The target was a DUF2325 domain-containing protein from Clostridia, possibly a single domain of it.

Target sequence: MSVVIIGGLDRMNSHYKNICKKHGCKSKVFTQPPANFQNQIGNPDLIVVFTKTVAHKMLDVATLKAQRTGTAIKYCHSSSSGALDEVLSEHLAC

Starting nanobody, numbered sequentially: DVQLQASGGGSVQAGGSLRLSCVASQNLSRVINMGWYRQVPGSQRERVALIVGRSTEYAGSVEGRFTISRDNAKNSIYLQMNNLKPEDSAVYYCRALFLQEYWGQGTQVTVSS

All structures and binding effects described here were computed, and none was tested experimentally.

The first mutant combined N33S in CDR1 with E57Q in CDR2. The binder's N33 only grazed the target, whereas E57 hydrogen-bonded to the target's T51, H77 and K52 backbone. The pair made predicted binding weaker. Q57 bonded instead to the target backbone at T51, K52 and V54, and the binder's R47 lost its hydrogen bond to the target's H56. An amide may have been a poor stand-in for the carboxylate, although N33S could have contributed.

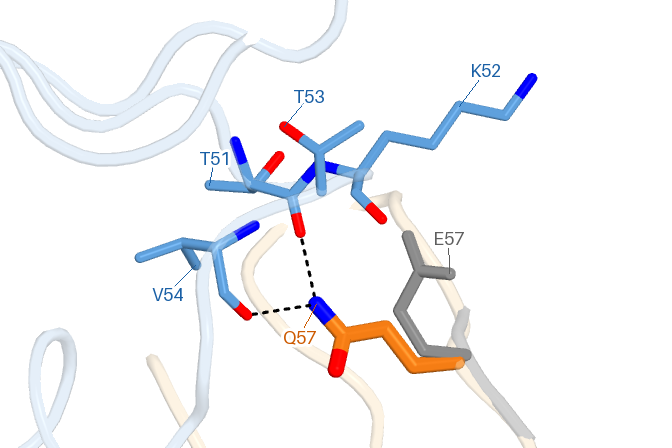
E57Q near target residues T51, K52 and V54, with the old binder laid onto the new pose (old side chain gray, new orange, target blue). Each close-up shows one of several predicted models, with close polar atoms joined by dashes; the discussion ignores those that don't recur across predictions.

The next mutant carried I32Y, R95N and L97T. I32 rested against the target's Y75. In CDR3, R95 formed a salt bridge with the target's D60, and L97 lay across D60, T63 and L64, its backbone bonded to Q67. The combination appeared highly detrimental to predicted binding. No reliable pose emerged, and the lost charge, shortened leucine and added bulk were all possible causes.

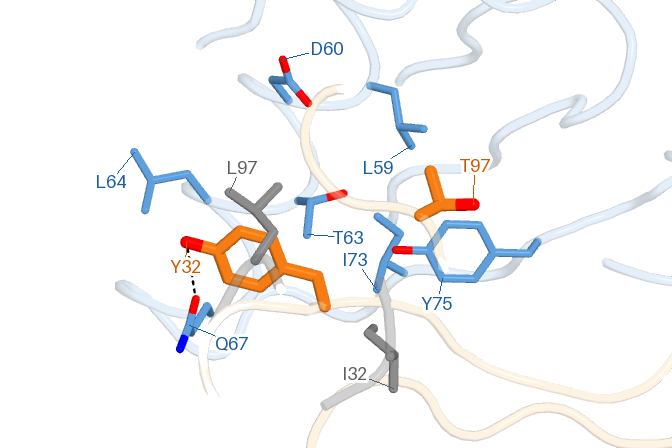
I32Y and L97T with target residues D60, T63, L64 and Y75.

L97I alone replaced that same leucine, seated on the target helix, with its isomer. Due to this substitution, the modelled interaction was severely undermined. I97 still touched D60, T63 and L64, but the backbone bonds from binder positions 97 and 99 to the target's Q67 disappeared, and new CDR1 contacts did not compensate. Isoleucine branches next to the backbone, which probably disturbed the placement of CDR3.

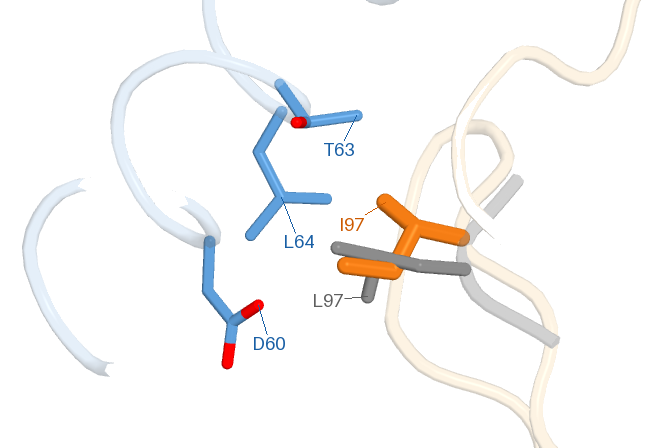
L97I with target residues D60, T63 and L64.

N33W and F98S altered two residues at the margin: N33 brushed the target's L59, D60 and T63, and F98 brushed Q67. Under these substitutions, predicted binding was much worse. The complex could not be modelled with confidence. Tryptophan may have been too large, or serine may have left CDR3 less well supported.

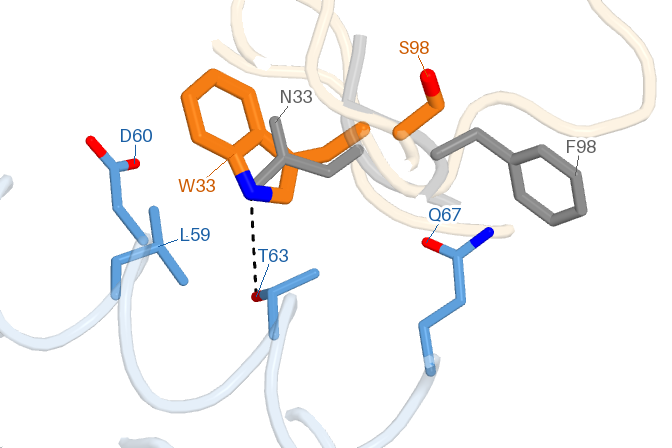
N33W and F98S with target residues L59, D60, T63 and Q67.

S55V changed a CDR2 serine that lightly touched the target's T51, Y75, C76 and H77. The computed binding call was a gain, and this mutant became the baseline. V55 settled against Y75 and H77, while the binder's N33 and L50 gained contacts with the target's T63 and L59, respectively. A compact nonpolar side chain probably covered the two rings better than serine had.

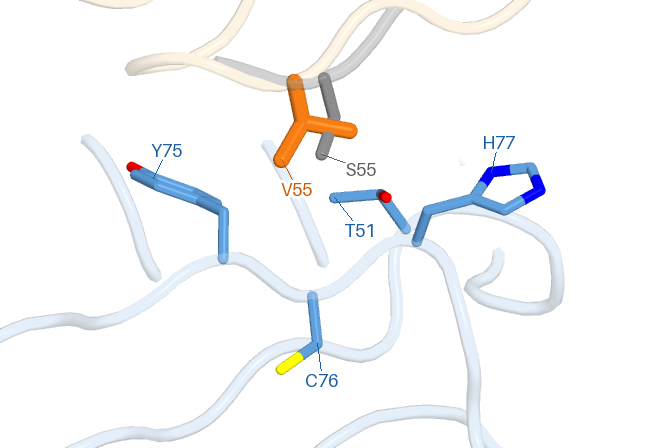
S55V with target residues T51, Y75, C76 and H77.

E57I replaced the glutamate that bonded to the target's T51, K52 backbone and H77. The substitution made predicted binding far weaker, and no dependable pose remained. An isoleucine side chain cannot form hydrogen bonds, so it likely left this polar cluster without a partner.

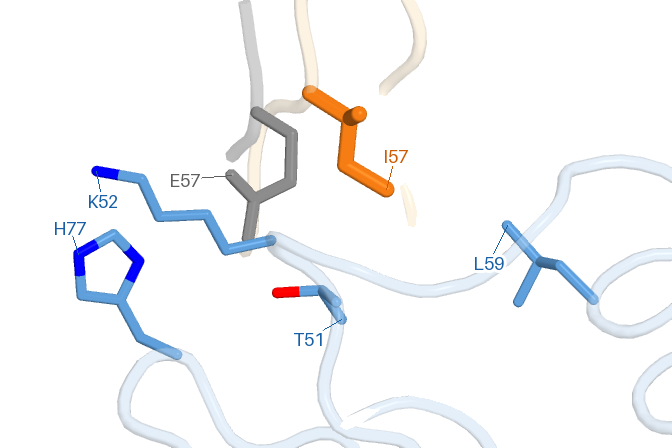
E57I with target residues T51, K52 and H77.

L50W and V55F enlarged two CDR2 residues, of which L50 touched the target's L59 and V55 touched Y75 and H77. In the model, the pair appeared strongly detrimental to binding. F55 still met both rings, but W50 found no consistent contact, and the binder's E57 lost its bond to the target's K52 backbone. The extra bulk at either position may have displaced the loop.

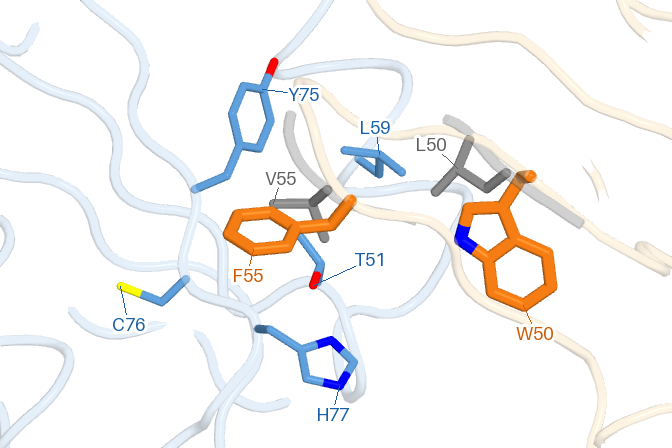
V55F and L50W with target residues L59, Y75 and H77.

I32V and N33Y were introduced together in CDR1, where I32 touched the target's Y75 and N33 now hydrogen-bonded to T63. Due to the pair, the predicted interaction was reinforced, and both entered the baseline. V32 retained contact with Y75, while Y33 gave up the hydrogen bond and lay against the target's L59, in place of the binder's L50. The binder's E101 also no longer sat close to the like-charged D60 of the target. Covering L59 and easing that repulsion may both have helped, but neither substitution was tested alone.

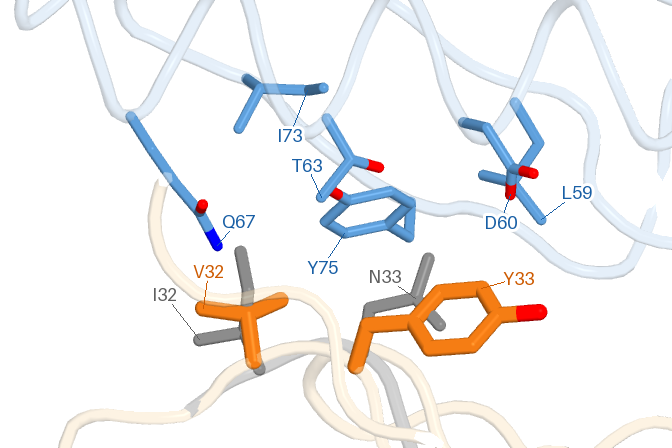
N33Y and I32V with target residues L59, T63 and Y75.

R95I replaced the arginine paired with the target's D60. Under this substitution, predicted binding was far worse. The mutant had no trustworthy pose, probably because a short hydrocarbon could neither reach nor balance the aspartate's charge.

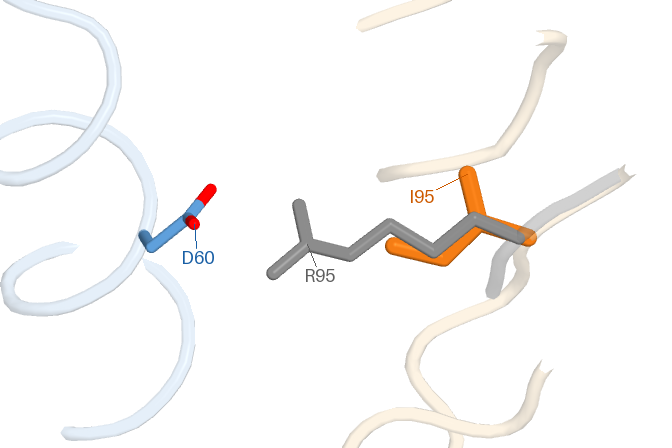
R95I near target residue D60, with the mutant laid onto the earlier design's pose.

Another mutant joined E57Q with F98H. E57 held its bonds to the target's T51, K52 and H77, while F98 just reached Q67. The computed binding call was a loss. Q57 merely rested against T51, without those hydrogen bonds, and H98 stayed peripheral. As in the earlier glutamine mutant, the missing carboxylate was the likelier cause.

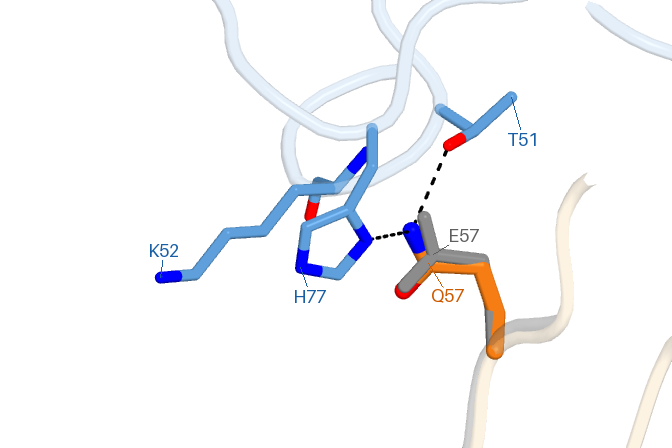
E57Q with target residues T51, K52 and H77.

F98H was then combined with M34L and T56I. M34 had no regular contact with the target, T56 skimmed its H77, and F98 skimmed its Q67. Together they made predicted binding stronger, and all three joined the baseline. The contacts were essentially unchanged and did not explain the gain. The result did support attributing the preceding loss to E57Q.

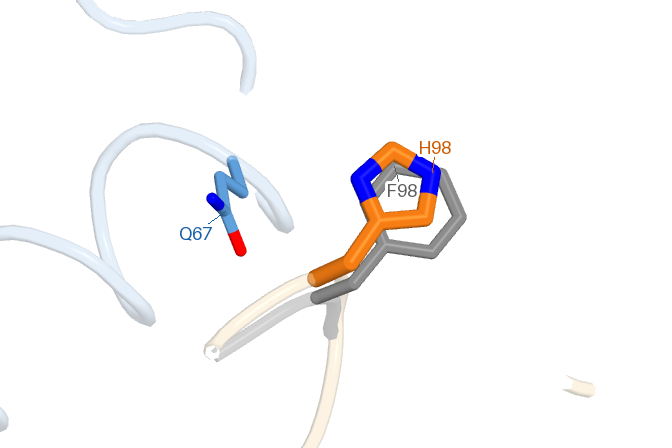
F98H with target residue Q67.

I56Y and E57Y placed tyrosines side by side in CDR2, replacing a light contact with the target's H77 and the glutamate's hydrogen-bond network. The pair appeared very detrimental to modelled binding. Y56 remained marginal, and Y57 only grazed the target's T51. The loss of the network probably dominated, with tyrosine's distant hydroxyl unable to rebuild it.

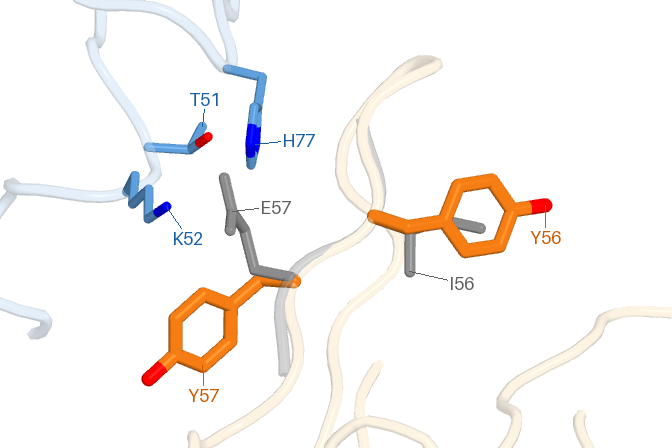
E57Y and I56Y with target residues T51, K52 and H77.

L97K and H98N altered CDR3, where L97 touched the target's D60 and T63 and bonded through its backbone to Q67, which H98 only brushed. Due to these substitutions, the predicted interaction was greatly undermined. No credible pose was found. Although lysine offered a charge complementary to D60, leucine's shape may have mattered more; H98N could also have played a part.

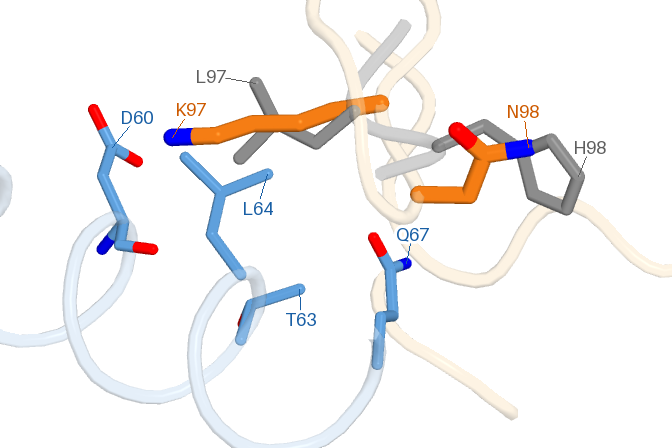
L97K and H98N near target residues D60, T63 and Q67, with the mutant laid onto the earlier design's pose.

Y33N and L99G restored the original asparagine and removed a CDR3 side chain. Y33 covered the target's L59, while L99 leaned on Q67 and R68 and made backbone bonds to both. Under the pair, predicted binding was worse. N33 made only glancing contacts, G99 kept just the bond to Q67, and the binder's E101 again approached the target's D60. Reduced packing at both sites and renewed repulsion were plausible reasons.

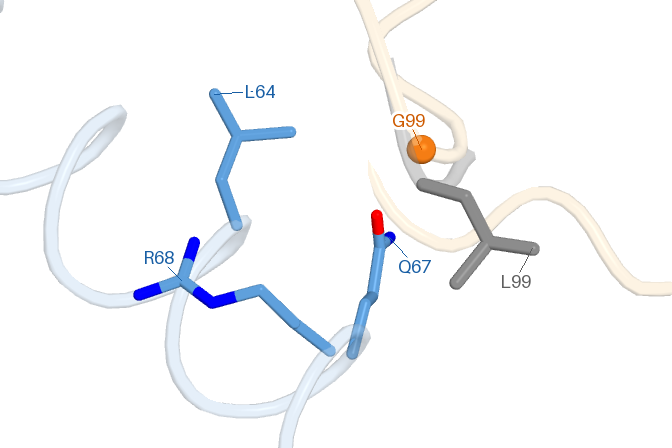
L99G with target residues L64, Q67 and R68.

E57P, L97P and L99F changed the glutamate at the target's T51, K52 and H77, along with both leucines whose backbones bonded to its Q67. The computed binding call was a large loss, with no convincing pose. Proline has neither a carboxylate nor a backbone NH and restricts loop shape, so either proline could have been responsible. The effect of L99F could not be separated.

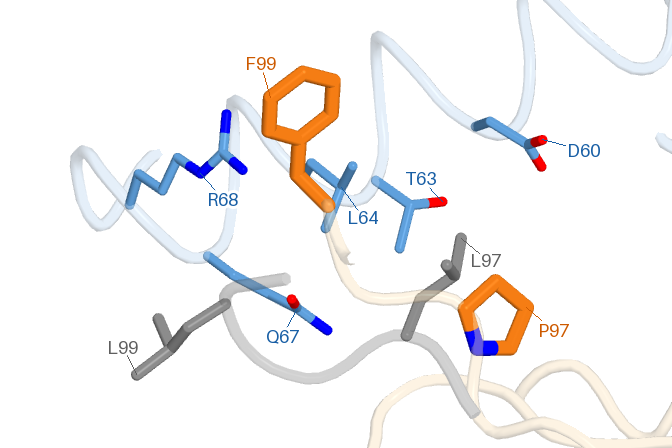
L99F and L97P near target residues D60, T63, Q67 and R68, with the mutant laid onto the earlier design's pose.

Y33K, L50V and R95K changed the tyrosine on the target's L59, a leucine faintly touching that same residue, and the arginine paired with D60. They made predicted binding much weaker. Both lysines formed salt bridges with D60, and K33 also touched L59 and bonded to the target's H56. However, the binder's R47 lost its own bond to H56, and its E101 drew near D60. An extra salt bridge was not enough, perhaps because the lysines crowded one acidic site and disturbed its surroundings.

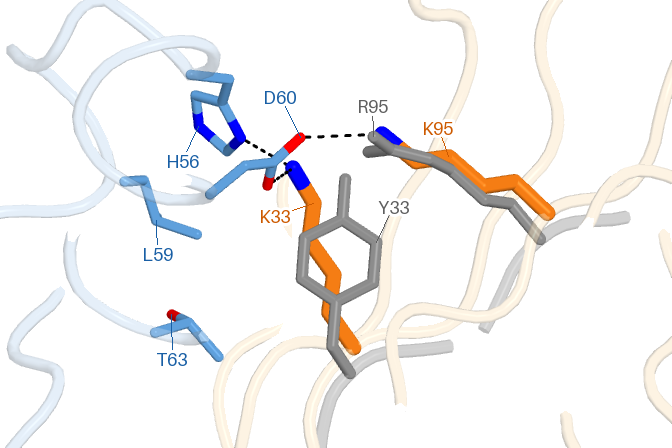
Y33K and R95K with target residues H56, L59 and D60.

The best design overall carried I32V, N33Y, M34L, S55V, T56I and F98H. It had a confidently modelled interface and was predicted to bind far better than the starting nanobody.

Final sequence: DVQLQASGGGSVQAGGSLRLSCVASQNLSRVVYLGWYRQVPGSQRERVALIVGRVIEYAGSVEGRFTISRDNAKNSIYLQMNNLKPEDSAVYYCRALHLQEYWGQGTQVTVSS

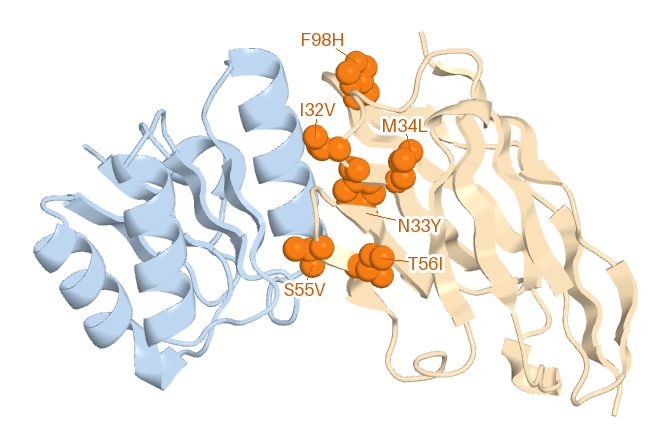
The whole final complex, with the target pale blue, the binder pale orange and side chains that differ from the start as orange spheres.

Against this target, the predictions favored keeping the polar anchors and improving the packing around them. The binder's E57 supplied a carboxylate for the target's T51, K52 backbone and H77, and its R95 supplied a long, positive side chain for D60. Framework residue R47, never substituted, bonded to the target's H56. Leucines at binder positions 97 and 99 lay along the target helix and made backbone bonds to Q67 and, from position 99, R68.

Around these anchors, the models favored small nonpolar residues facing the target's Y75, notably V55 beside the unchanged V52, and a tyrosine at binder position 33 over the target's L59, introduced together with V32. They disfavored replacing E57 or R95, and even isoleucine in place of L97. Combinations that put tryptophan at position 33, added aromatic bulk at 50 and 55, removed the side chain at 99 or clustered lysines around the target's D60 also fared worse.